The target is the DcrB-related protein from Morganellaceae.

Target sequence: MYTINEAQFLIPSTTWKDSSMNVFREPHSQCSLIVARSELSKGKTFKEELKIQCEQLKQVATNITISPFNIITLNETNYIEALETNISFLRNGSKFYQRQLAILLADNNRILLFSYTSPQPFNDEDEQYWVKLKNSIVLTD

Starting binder sequence: SKEKLKQLISGSQMYLGPFQGKPAQLRTALLELQEKIEKGKGKEEAKKAAKELVEEQRENFADKEEQDEAVEFLKKIVDVYFAN

Every structure and outcome described here is a computational prediction, not a measurement.

## Variant 1: E3->Q and E65->Q

Swapping E3->Q in the binder's first helix and E65->Q in its fourth is predicted to be tolerated, and the starting design remains the baseline. Both swaps remove a negative charge while preserving size. E3 only grazes target S41 and K42, whereas Q3 rests against S41. Meanwhile, Q65 loses the hydrogen bond that E65 makes to target N92.

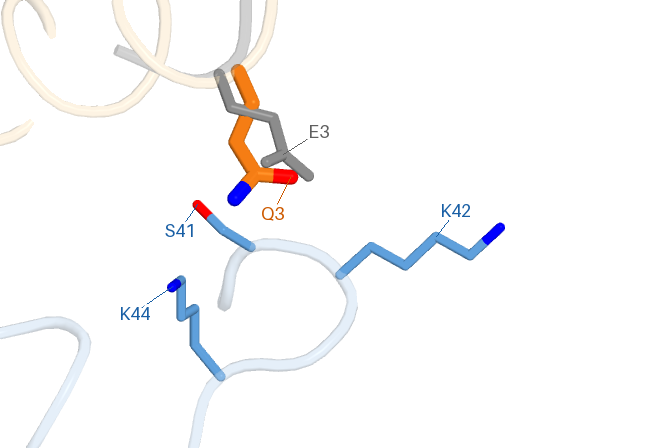
E3->Q, with the old side chain in gray, the new one in orange, and target S41, K42 and K44 in blue. Dashes in these pictures mark polar contacts in a single prediction; some don't hold up in repeat predictions, and the text doesn't count them.

## Variant 2: Q20->E

Q20->E, in the loop after the binder's first helix, performs on a par with the baseline in silico and is not kept. An acid might be expected to pair with target R25, but glutamate, like glutamine, hardly reaches it.

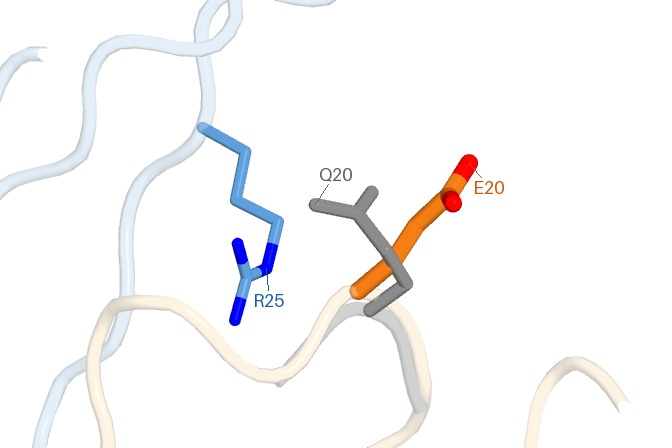
Q20->E beside target R25.

## Variant 3: K4->T

With K4->T in the first helix, predicted stability is essentially unchanged, so K4 stays. Neither side chain does more than brush target Q56. Nearby contacts shift without net benefit: binder S10, for example, gains hydrogen bonds to target S38 and Q53, while binder L8 loses its backbone hydrogen bond to target Q56.

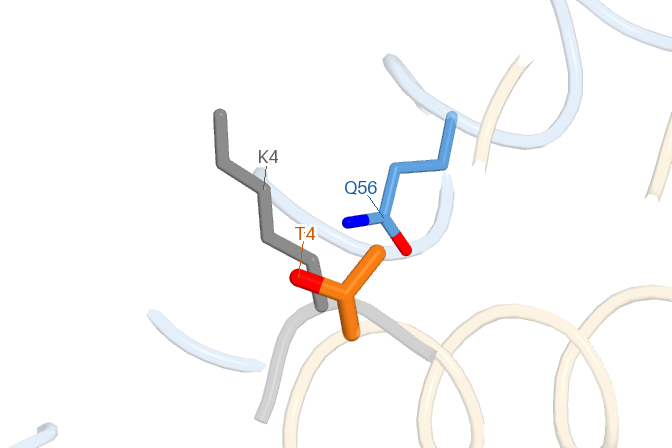
K4->T beside target Q56.

## Variant 4: G17->E

G17->E, near the end of the first helix, is predicted to be damaging and is dropped. In the baseline, the glycine backbone hydrogen bonds to target R25. The variant cannot be placed reliably on the target, so its contacts are unknown. One possibility is that this spot has no room for a long, charged side chain.

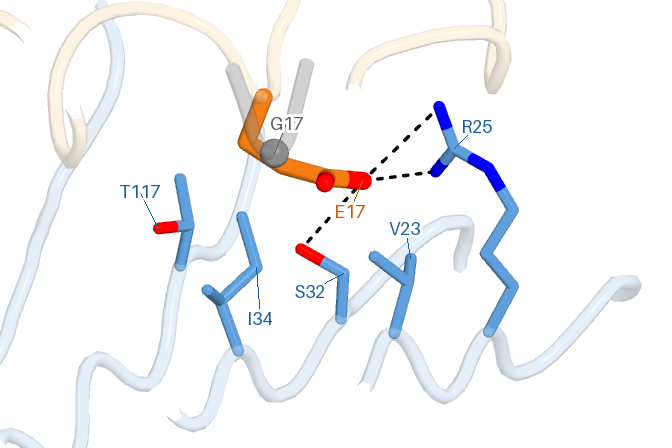
G17->E with target V23, R25, S32, I34 and T117.

## Variant 5: E69->K

The charge reversal E69->K in the fourth helix underperforms in silico, and E69 is retained. The glutamate forms a salt bridge with target R91 and both hydrogen bonds to and lies against target N92. Lysine yields no trustworthy binding arrangement, plausibly because it turns attraction to the arginine into repulsion.

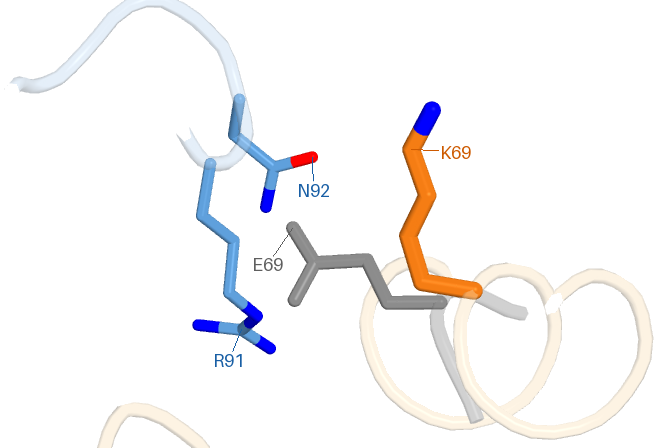
E69->K with target R91 and N92.

## Variant 6: E65->L

E65->L is predicted to be tolerated, leaving the baseline as it is. Leucine cannot reproduce the glutamate's hydrogen bond to target N92 and only skims that residue. As in variant 1, this bond appears dispensable.

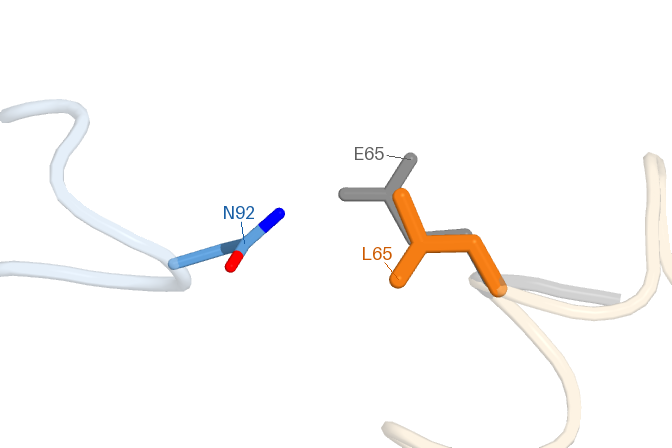
E65->L beside target N92.

## Variant 7: P18->S

P18->S, at the end of the first helix, is predicted to stabilize the complex and enters the baseline. Proline sits against target R91, F96 and T117, with a backbone hydrogen bond to R91. Serine keeps that bond, adds one from its side chain to the same arginine, and lies against target F89 and F96.

The hydroxyl, which proline lacks, may explain the gain. Local adjustment could also contribute, since binder M14 acquires a backbone hydrogen bond to target Q100.

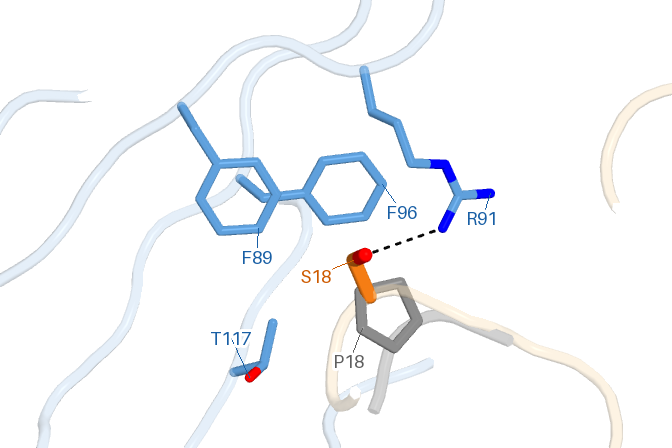
P18->S among target F89, R91, F96 and T117.

## Variant 8: I77->W

I77->W in the fourth helix is predicted to destabilize the complex and is set aside. Isoleucine makes a hydrophobic contact with target V60 that tryptophan largely loses, despite its greater size. The broad, rigid ring probably fits this spot less well than a compact, branched chain.

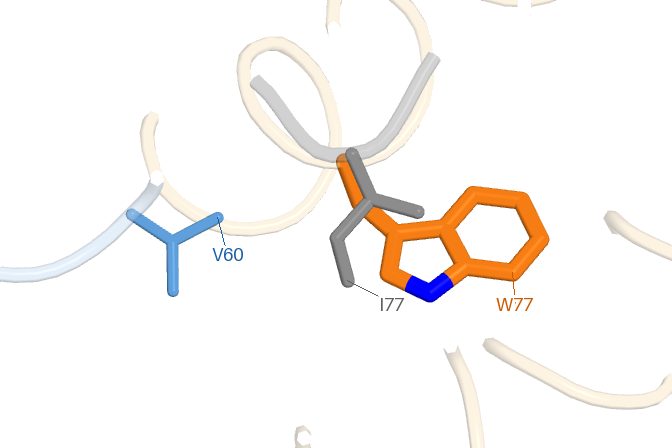
I77->W beside target V60.

## Variant 9: Y15->L

The first-helix swap Y15->L outperforms the baseline in silico and is carried forward. Tyrosine contacts target A61, F89 and R91, whereas leucine settles against target L57 and F89. A smaller, wholly nonpolar side chain seems to suit this hydrophobic patch. Other parts of the helix adjust too, with binder S10 gaining a hydrogen bond to target S38.

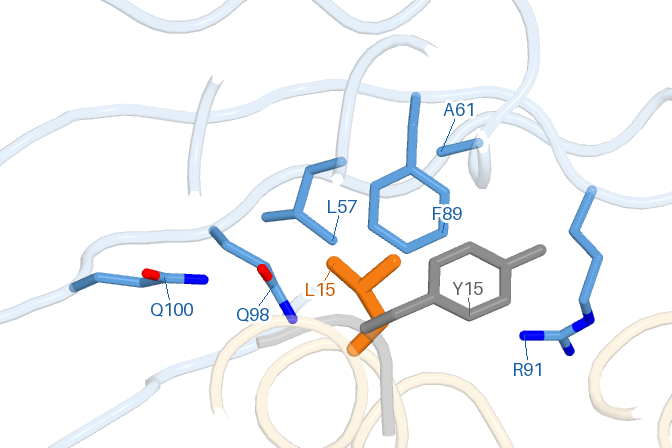
Y15->L with target L57, A61, F89 and R91.

## Variant 10: K6->R and R27->H

Together, K6->R in the first helix and R27->H in the second are predicted to be advantageous, and both join the baseline. K6 forms a salt bridge with target E39. R6 pairs with target E49 instead, while lying along target E39 and hydrogen bonding to its backbone and to target S41. Arginine's broad guanidinium group is well suited to such a network.

H27 preserves the contact R27 makes with target M21 but gives up a hydrogen bond to the backbone of target S19. Binder Q13 also gains contacts with target A36 and R37. This variant alone cannot divide the credit between the swaps.

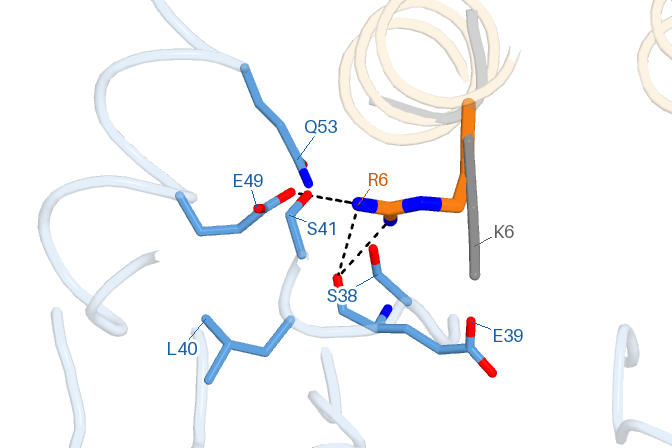
K6->R with target E39, S41 and E49.

## Variant 11: Q20->E

On the current baseline, Q20->E makes no appreciable difference in silico and is not adopted. Q20 now rests on target Q30, while glutamate has only marginal contact with target R25 and Q30. That packing appears to matter little, and again no salt bridge forms.

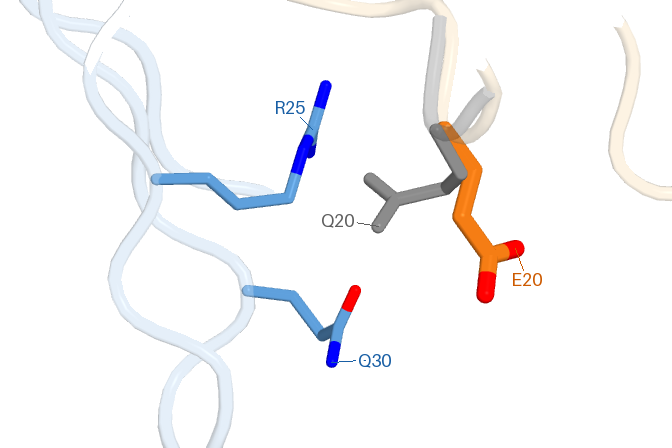
Q20->E with target R25 and Q30.

## Variant 12: P23->A

In the second helix, P23->A is predicted to be damaging, so proline stays. Both residues touch target V23, so that contact does not explain the result. However, binder G17 and F19 lose their backbone hydrogen bonds to target S32 and R25, respectively. Proline's rigidity may help position the preceding loop.

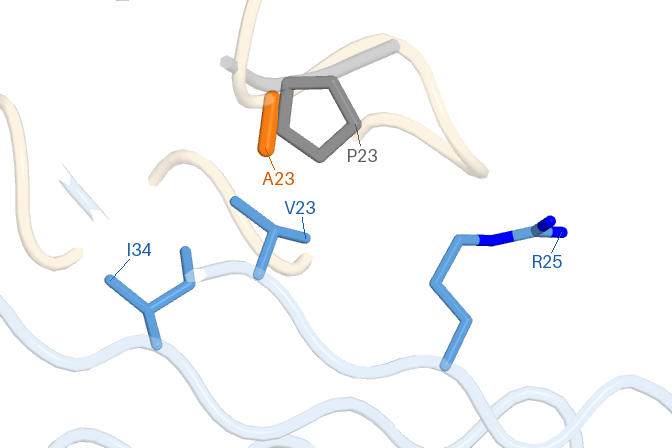
P23->A with target V23, R25 and I34.

## Variant 13: M14->E

M14->E in the first helix is predicted to destabilize the complex severely and is discarded. Methionine nestles against target Q100, L113 and S115. Glutamate keeps the backbone hydrogen bonds to target Q98 and S115 and much of the packing, though not that against S115.

These changes look modest for so large an effect. The likely cost is burying a charge beside target L113 with no opposite charge to compensate.

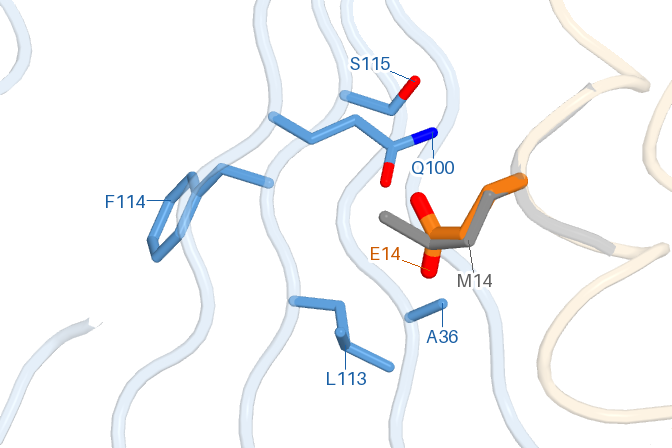
M14->E among target A36, Q100, L113, F114 and S115.

## Variant 14: Q20->W and K76->N

Combining Q20->W in the loop with K76->N in the fourth helix underperforms by a wide margin in silico, and neither is kept. W20 retains the contact with target Q30 and extends to target P119. N76 trades lysine's packing against target V60 for a hydrogen bond to its backbone. Bulk in the loop, lost nonpolar contact or both could be responsible.

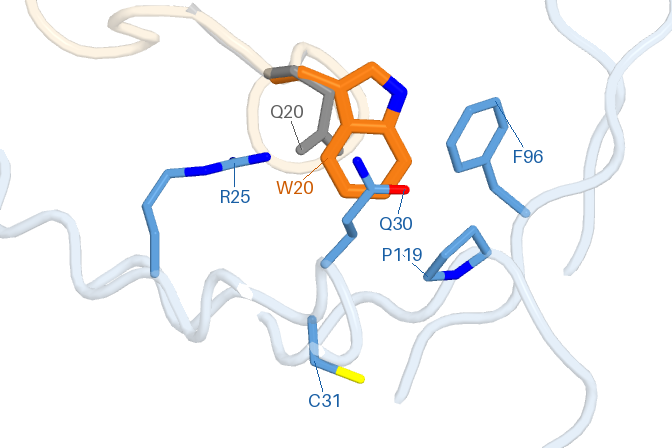
Q20->W with target R25, Q30, F96 and P119.

## Variant 15: H27->R

The reversion H27->R is predicted to be damaging, and histidine remains. Arginine still touches target M21 and recovers its hydrogen bond to the backbone of target S19. Yet binder Q13 loses its contacts with target A36 and R37, the same ones it gains in variant 10.

Because binder R6 is held constant, this comparison isolates a benefit from H27. The shorter side chain may let the first helix seat more favorably.

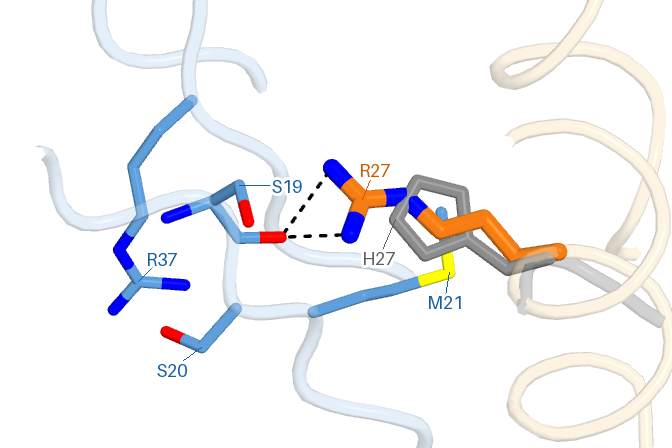
H27->R with target S19, S20, M21 and R37.

## Variant 16: E65->N

E65->N is predicted to be neutral and is not carried forward. The hydrogen bond to target N92 disappears, and asparagine finds no lasting partner on the target. Along with the glutamine and leucine variants, this suggests that binder position 65 contributes little.

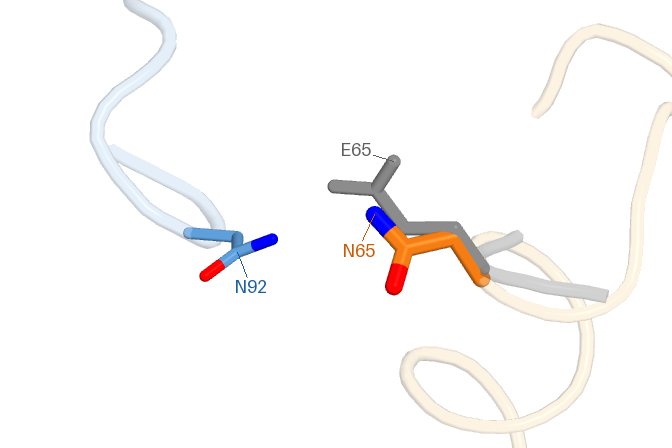
E65->N beside target N92.

## Variant 17: L8->W

L8->W in the first helix is predicted to be highly damaging, so leucine stays. L8 lies against target Q56 and makes a backbone hydrogen bond to it. Tryptophan spreads across target Q56, Q59 and V60 but loses that bond. Hydrogen bonds from binder K4 to target Q56, and from binder S10 to target S38 and Q53, also vanish. The large ring probably displaces the helix, at a cost that new contacts made by binder M14 do not repay.

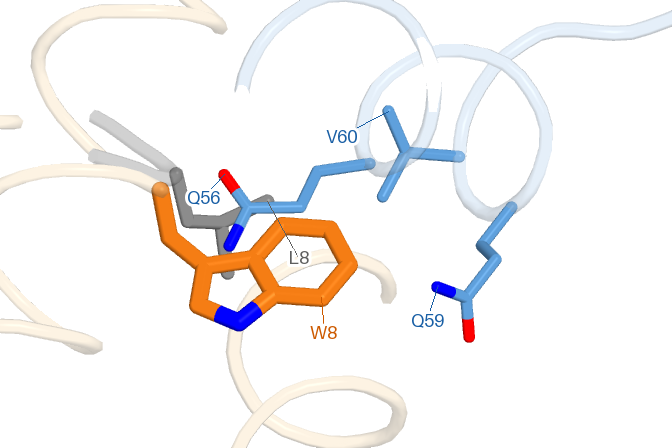
L8->W with target Q56, Q59 and V60.

## The final design

The best design is variant 10, which carries K6->R, Y15->L, P18->S and R27->H. It far outperforms the starting design in silico, and its interface is predicted with confidence.

Final binder sequence: SKEKLRQLISGSQMLLGSFQGKPAQLHTALLELQEKIEKGKGKEEAKKAAKELVEEQRENFADKEEQDEAVEFLKKIVDVYFAN

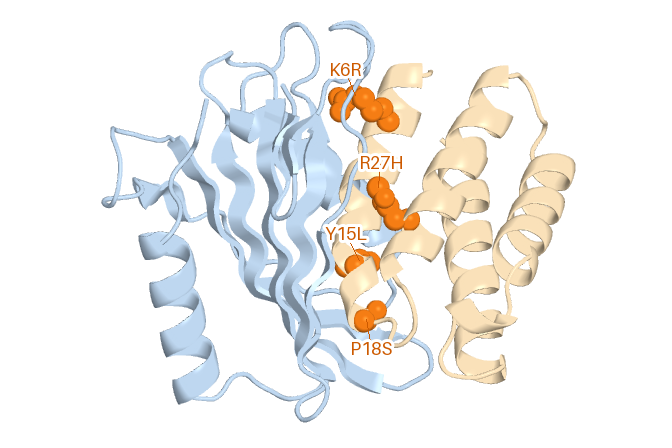
The final complex, with the target in pale blue, the binder in pale orange, and side chains that differ from the start as orange spheres.

## What this target wants from a binder

The predictions favor a closely seated first helix with nonpolar side chains at its center: methionine at 14 against target L113, and leucine at 15 against target L57 and F89. At the helix end they favor small residues, with glycine at 17 and serine at 18, whose hydroxyl reaches target R91. Earlier in the helix, binder R6, Q7 and S10 form a polar network with target S38, E39, S41, E49 and Q53, although the benefit of R6 is never tested alone.

In the second helix, the predictions favor proline at 23 beside target V23 and histidine at 27 beside target M21. In the fourth, they favor an acid at 69 facing target R91 and a compact hydrophobic residue at 77 against target V60. Binder position 65 is permissive, and positions 3, 4 and 20 accept the polar swaps tried.

The swaps predicted to be worth avoiding are glutamate at binder positions 14 or 17, lysine at 69, alanine at 23, a return to arginine at 27, tryptophan at 8 or 77, and the pairing of W20 with N76. Across these models, a larger side chain or an added contact seems to help only when the surrounding interface stays well seated.